Substitutions in a minibinder designed against an echinoderm IMP2-like protein

The starting design is a 63-residue, two-helix minibinder with no reliably predicted position on its target, an IMP2-like protein from Echinodermata. All structures and binding outcomes described here come from a structure prediction model, and none has been measured experimentally.

Starting design: DHRLMMLLITMFIAAEFMIEEVEEAMKKAESPEDKLENEIDYQILQSLKKTIEKALEEVIEAQ

Target: MAGIALRFLRSSGNLIGRFGAYSAILYCTAHCISEYALDFTKCTGPSMQPTIENNDIVLTEHISTKFFNRVDKGDVVVLRSPMDPTQFLCKRVVGMEFDEVPGNRWKFLRTKNVPKGHIWIEGDNSSNSTDSREFGPVPLAMVRGRAVLRVWPWERRGYLAPQPASR

Backbone model:
Amino acid sequence: MAGIALRFLRSSGNLIGRFGAYSAILYCTAHCISEYALDFTKCTGPSMQPTIENNDIVLTEHISTKFFNRVDKGDVVVLRSPMDPTQFLCKRVVGMEFDEVPGNRWKFLRTKNVPKGHIWIEGDNSSNSTDSREFGPVPLAMVRGRAVLRVWPWERRGYLAPQPASR
Amino acid sequence: DHRLMMLLITMFIAAEFMIEEVEEAMKKAESPEDKLENEIDYQILQSLKKTIEKALEEVIEAQ
Repeated sequence: MAGIALRFLRSSGNLIGRFGAYSAILYCTAHCISEYALDFTKCTGPSMQPTIENNDIVLTEHISTKFFNRVDKGDVVVLRSPMDPTQFLCKRVVGMEFDEVPGNRWKFLRTKNVPKGHIWIEGDNSSNSTDSREFGPVPLAMVRGRAVLRVWPWERRGYLAPQPASR
Repeated sequence: DHRLMMLLITMFIAAEFMIEEVEEAMKKAESPEDKLENEIDYQILQSLKKTIEKALEEVIEAQ
């Protein structure tokens, strides 16, 4: 595609025409991509530090959640807050449906089972995160998409770091 | 605006990808005419990328 586009654009002849053609191609490509599969989410707050810093923009994909209705342990997901549905949260999936997750640490062994159709989410910054430890498991239907990589700031772009499970 | 932020980020990434393709074409260019055309495309894409980046930073700061 790009090689064909470059040859077509060069045949346009003048500098202003080429500038306009490149601008149109960038706009149309961006419009098509953004409509169908991918979304960008600005993450705010400290709950996913150091994996996601305040005001980082992450690429989220909707295919796994929209068409396959699944996420996996370790995925970072964007979801509507159970406490304020106008806000979106970015948290890591720690437990899947039917999983036993750690309960109250003041007792020796107490676990909670994640109900059918639900996930257990926790922020990577465990000392500063409001997550399933406060509001319990969340329905999978509240998950908007799966965050796959950080795209902004561009100099820190890359895949989101895996986090050790011990917390 | 979220929609404007999405468009600008996607345009920036597309520009980066096209710049990489032009850089590959610059490595393969053998004729002086091809080298000139590749350099023109490179400068146009770099200018567009910088304009997009500046606009994106303003949109992010406004939110």

Each mutant is made from, and compared with, the best design so far, called the template. Substitutions always refer to the binder.

The first mutant, E21I with E37D, ranks about level with the starting design, which remains the template. Helix 1 trades an acidic side chain for a hydrophobic one, and an acid on helix 2 becomes one carbon shorter. Neither design is placed reliably, so no contacts can be compared.

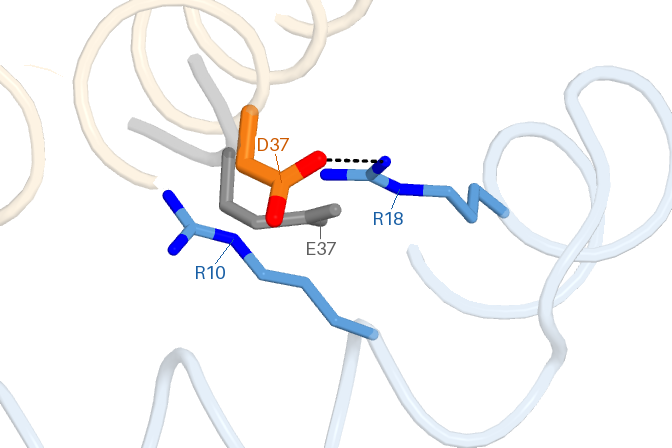
E37D with target Arg10 and Arg18, showing the old side chain in gray, the new one in orange and target residues in blue. Throughout, dashed lines are the polar contacts of just the one model drawn; the discussion ignores those that don't recur across predictions.

Combining I9R with I44L gives a poorer predicted binder. Putting a charge into a hydrophobic stretch of helix 1 is chemically more drastic than exchanging isomers on helix 2, but with the binder's position still uncertain, neither substitution can be tied to the loss.

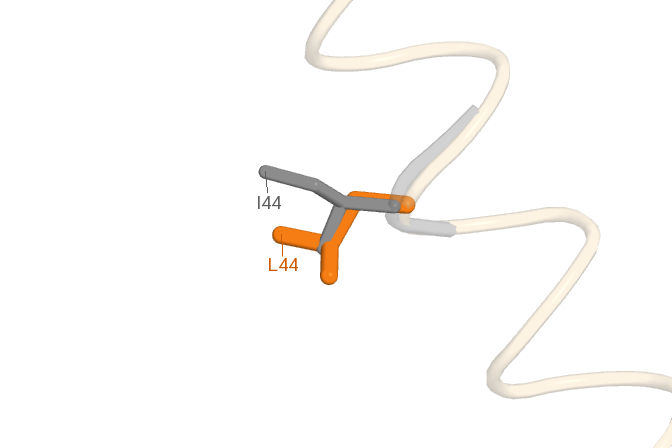
I44L, with the old binder overlaid on the new pose and no target residue near enough to draw.

E37Q with N38Y leaves the ranking essentially unchanged. These neighboring substitutions remove a negative charge from helix 2 and add an aromatic ring, and the binder still finds no definite site.

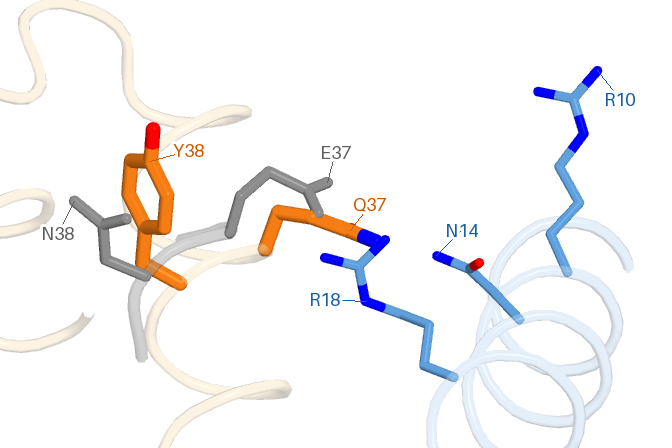
E37Q and N38Y with target Arg10, Asn14 and Arg18.

The mutant carrying A14I and D41N ranks far higher and becomes the template. The binder now has a well-defined pose. On helix 1, Ile14 lies against Phe19, Tyr22, Ser23 and Leu26, a largely hydrophobic helical patch of the target that alanine is probably too small to fill. On helix 2, Asn41 replaces a charge with a neutral amide, which hydrogen bonds to target Ser11 and touches target Leu15. Each helix thus gains a plausible anchor, although their contributions cannot be separated.

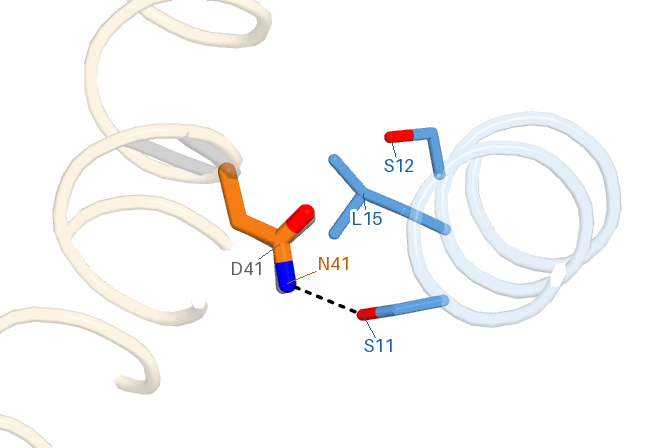
D41N with target Ser11, Ser12 and Leu15, the old binder overlaid on the new pose.

I14N with E37A ranks lower than this new template. Binder Asn14 stays in the same patch and hydrogen bonds to target Ser23 and the Phe19 backbone, but these bonds may not repay the cost of burying a polar group. Binder Glu37 had formed a salt bridge with target Arg7 and a hydrogen bond with Ser11, whereas alanine retains only the contact with target Phe8. Binder Ile13 also loses touch with target Leu26. Either substitution could account for the decline.

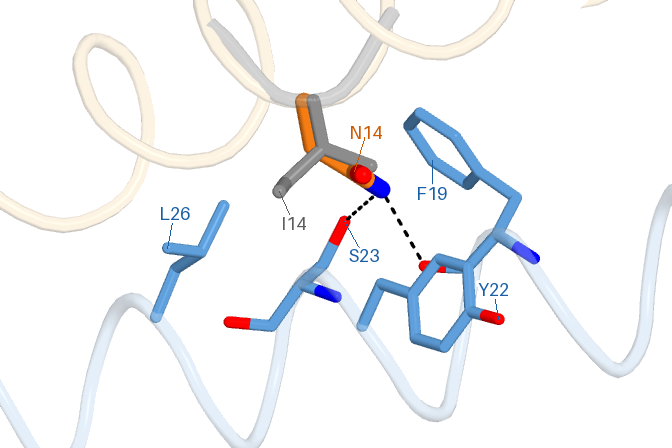
I14N with target Phe19, Tyr22, Ser23 and Leu26.

Pairing E37D with E53I produces a far poorer predicted binder. Binder Asp37 keeps the salt bridge to target Arg7 but no longer reaches Phe8 or Ser11, suggesting that glutamate's length matters as well as its charge once the binder is docked. Further along helix 2, Ile53 rests on target Trp152, as the glutamate did. Contacts also disappear between binder Glu16 and target Trp154, and between binder Leu36 and target Phe8.

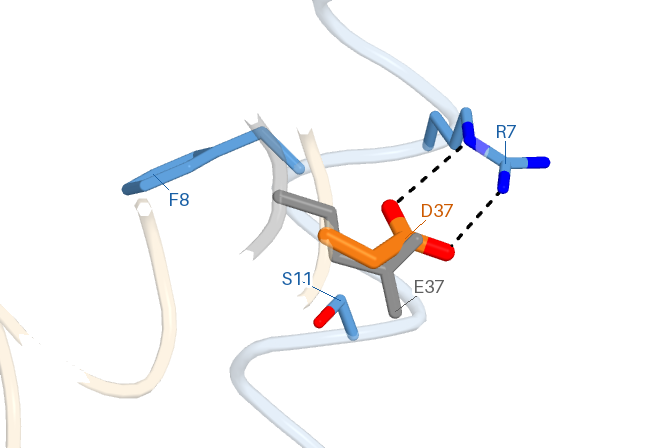
E37D with target Arg7, Phe8 and Ser11.

With I14Y and I60L, the design ranks lower. Binder Tyr14 gains a hydrogen bond to target Arg18 but gives up Ser23 and Leu26, and binder Met18 separates from target Tyr22. The ring may be too large to sit where isoleucine does. Near the end of helix 2, Leu60 keeps the backbone hydrogen bond to target Lys42 and now packs against that residue instead of Trp152, which could also contribute.

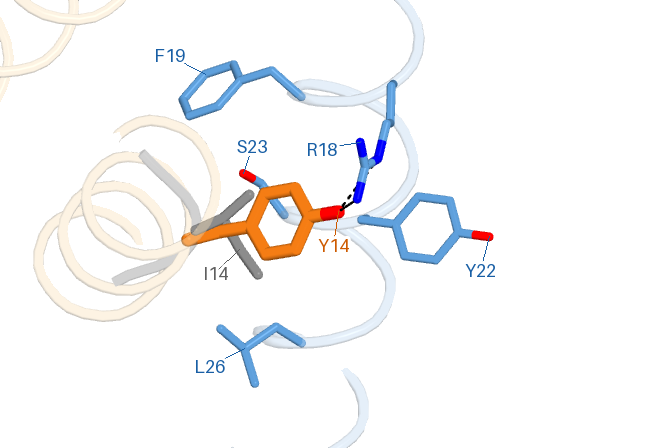
I14Y with target Arg18, Phe19, Tyr22, Ser23 and Leu26.

I13L with E61R ranks about the same as the template and is not carried forward. Leucine at binder position 13 meets target Leu26 and Trp154 just as isoleucine does, consistent with their equal size. Position 61 makes no persistent contact with the target, whichever charge it carries.

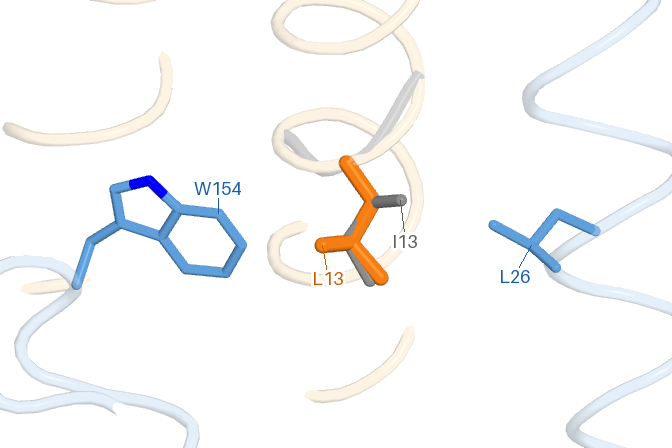
I13L with target Leu26 and Trp154.

The L36F and E37R mutant ranks far lower. Binder Phe36 lies on target Phe8, as the leucine did, and finds no new partner. Binder Arg37 brings a positive charge to a position that had paired with target Arg7, making repulsion a likely cause. That salt bridge and the hydrogen bond to target Ser11 are lost, as are the links from binder Asp34 to target Arg7 and from binder Asn41 to target Ser11.

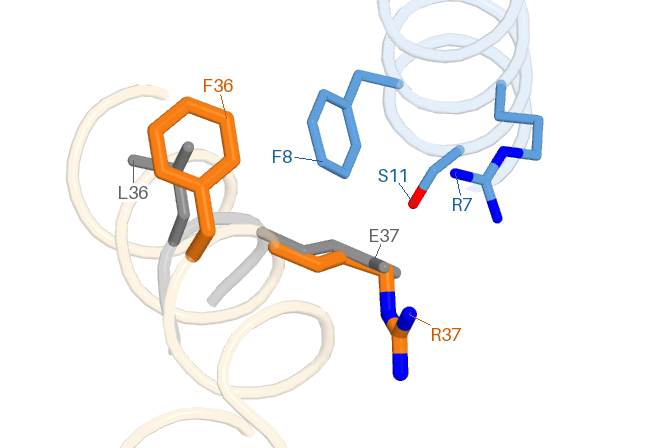
L36F and E37R with target Arg7, Phe8 and Ser11.

Together, I9L and I13F make a better predicted binder, and both pass into the template. On helix 1, Leu9 keeps the contacts with target Phe40 and Ile57 and adds Trp152. One turn along, binder Phe13 keeps target Leu26 and Trp154 while extending to Phe40 and Val151. The gain plausibly reflects fuller coverage of the hydrophobic surface spanning the target's helix and strands, though neither substitution is tested alone.

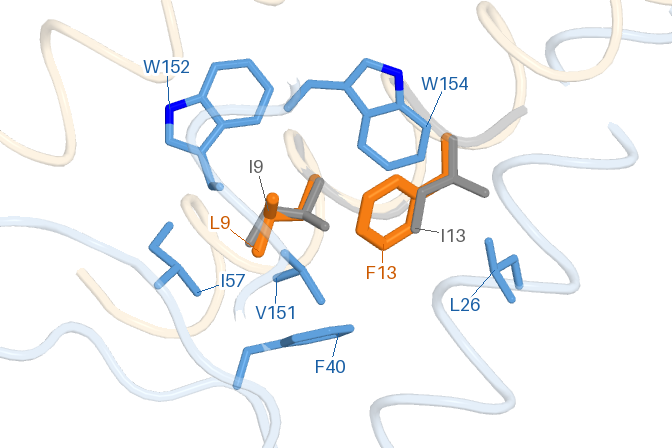
I9L and I13F with target Leu26, Phe40, Ile57, Val151, Trp152 and Trp154.

F12V with E21S ranks far lower, and the binder can no longer be placed with confidence. In the template, binder Phe12 lies against target Trp152 and Trp154, and binder Glu21 forms a salt bridge with target Arg18. Valine is probably too small to span the tryptophans, and serine has no charge to offer the arginine, so helix 1 may lose its hold in both places.

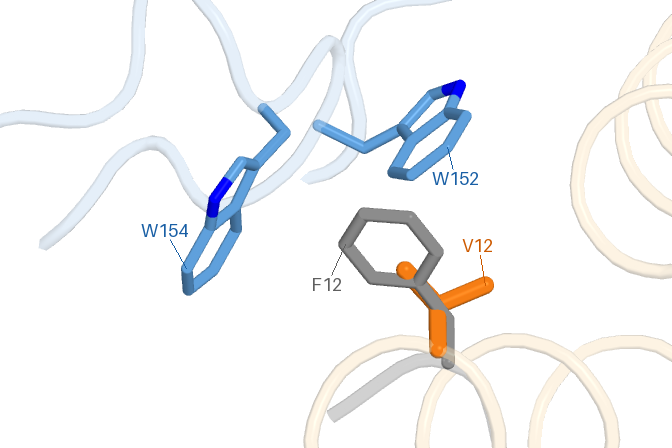
F12V with target Trp152 and Trp154, the mutant overlaid on the template's pose.

Introducing E53A and V59H yields a design that ranks higher and takes over as the template. Binder Ala53 still touches target Trp152. Binder Glu57, a turn further along helix 2, now packs against that tryptophan and hydrogen bonds to it, while binder Ile60 loses contact with it. The smaller side chain may make room for this rearrangement. Neither valine nor histidine at position 59 engages the target consistently, but an indirect contribution cannot be excluded.

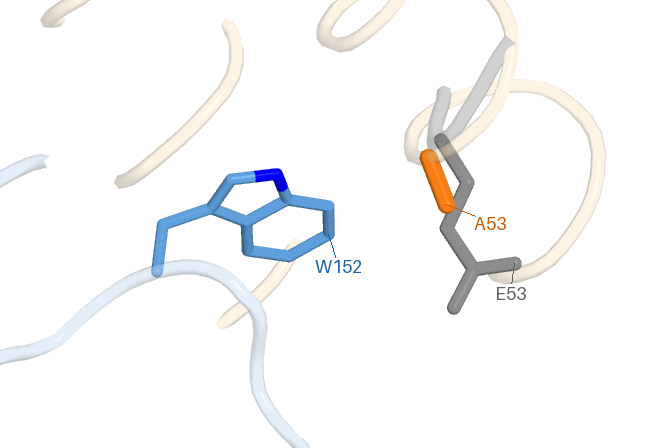
E53A with target Trp152.

M6Y with M18Y is a far poorer predicted binder. On helix 1, Tyr6 gains target Ser34 and a hydrogen bond to the Ala30 backbone but loses His31, while binder Tyr18 loses target Leu15. Between them, binder Thr10, Phe13 and Ile14 part from target Tyr27, Leu26 and Ser23, respectively. Rigid rings in place of flexible methionines may keep the helix from seating closely, and a new hydrogen bond from binder Gln63 to target Lys42 does not make up the difference.

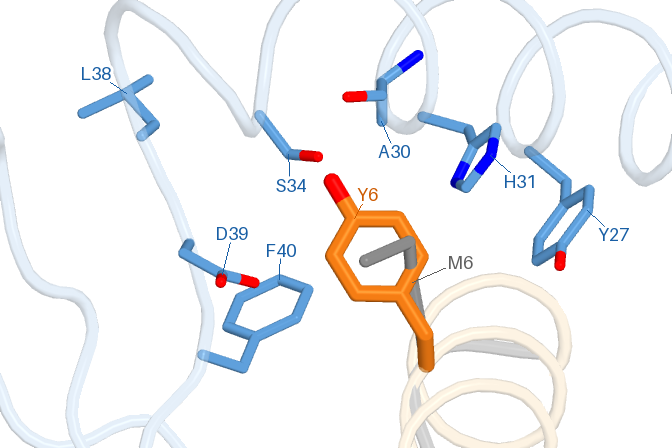
M6Y with target residues including Tyr27, Ala30, His31, Ser34 and Phe40.

The mutant bearing A15E and E16G ranks far lower and loses its defined pose. In the template, binder Ala15 only grazes target Phe19, and binder Glu16 rests against target Trp154. The substitutions would put a charge beside a hydrophobic ring and remove the side chain that meets the tryptophan. Glycine may also destabilize the middle of helix 1.

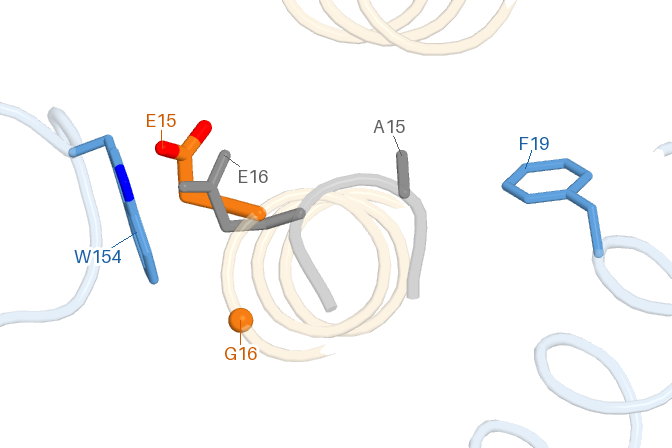
A15E and E16G with target Phe19 and Trp154, the mutant overlaid on the template's pose.

E57Y with Q63E ranks lower. Binder Tyr57 still lies against target Trp152 but lacks the glutamate's hydrogen bond, which suggests that a good acceptor is more useful here than an aromatic surface. At the binder's C terminus, residue 63 only brushes target Lys42, whether it is glutamine or glutamate.

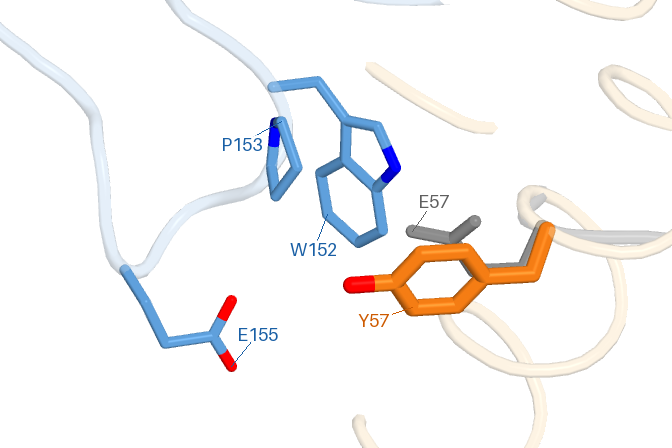
E57Y with target Trp152, Pro153 and Glu155.

T10S and Q46E make little difference to the ranking, and the template is retained. Binder Ser10 maintains threonine's contacts with target Leu26 and Tyr27 despite lacking its methyl group, and position 46 on helix 2 has no lasting target contact in either form. Binder Met6 loses touch with target Phe40 at no evident cost.

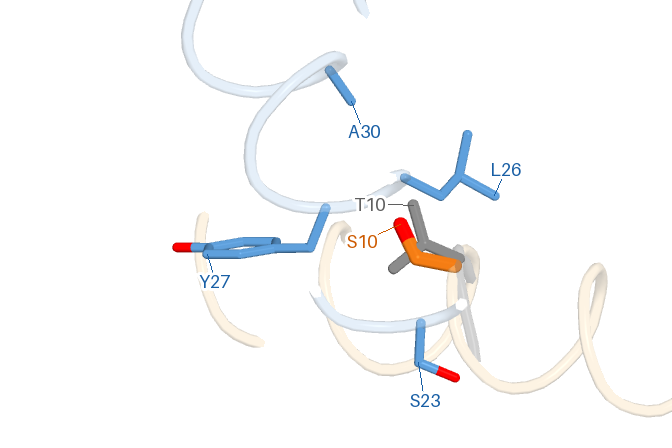
T10S with target Ser23, Leu26, Tyr27 and Ala30.

The best design overall carries I9L, I13F, A14I, D41N, E53A and V59H. It ranks far higher than the starting design, and its interface is predicted with confidence.

Final design: DHRLMMLLLTMFFIAEFMIEEVEEAMKKAESPEDKLENEINYQILQSLKKTIAKALEEHIEAQ

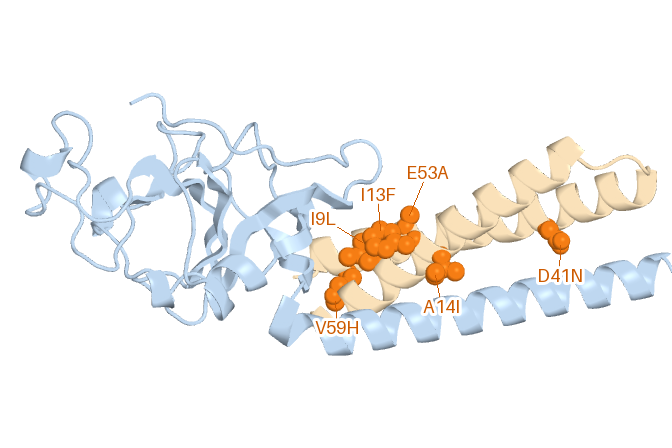
The final complex, with the target in pale blue, the binder in pale orange and side chains that differ from the start as orange spheres.

Against this target, the predictions favor a closely fitted hydrophobic face on helix 1, although each preference is inferred from paired substitutions. Binder position 14 suits a medium-sized aliphatic residue, isoleucine, against target Phe19, Tyr22 and Leu26. Leucine at 9 and phenylalanines at 12 and 13 cover the surface around target Phe40, Trp152 and Trp154, flanked by flexible methionines at 6 and 18.

Around this core, the predictions favor polar groups of matching charge and reach. Binder Glu37, supported by Asp34 and Asn41, engages target Arg7 and Ser11, and binder Glu21 pairs with target Arg18. Beside target Trp152, the preferred arrangement is a small residue at binder position 53 and a hydrogen bond acceptor at 57. The predictions argue against shortening Glu37 or reversing its charge, placing a polar residue at 14, and introducing tyrosine at 6, 14, 18 or 57. They likewise disfavor trimming the side chains at 12, 16 and 21 or adding a charge at 15. New hydrogen bonds do not appear to pay when they come at the expense of the hydrophobic fit.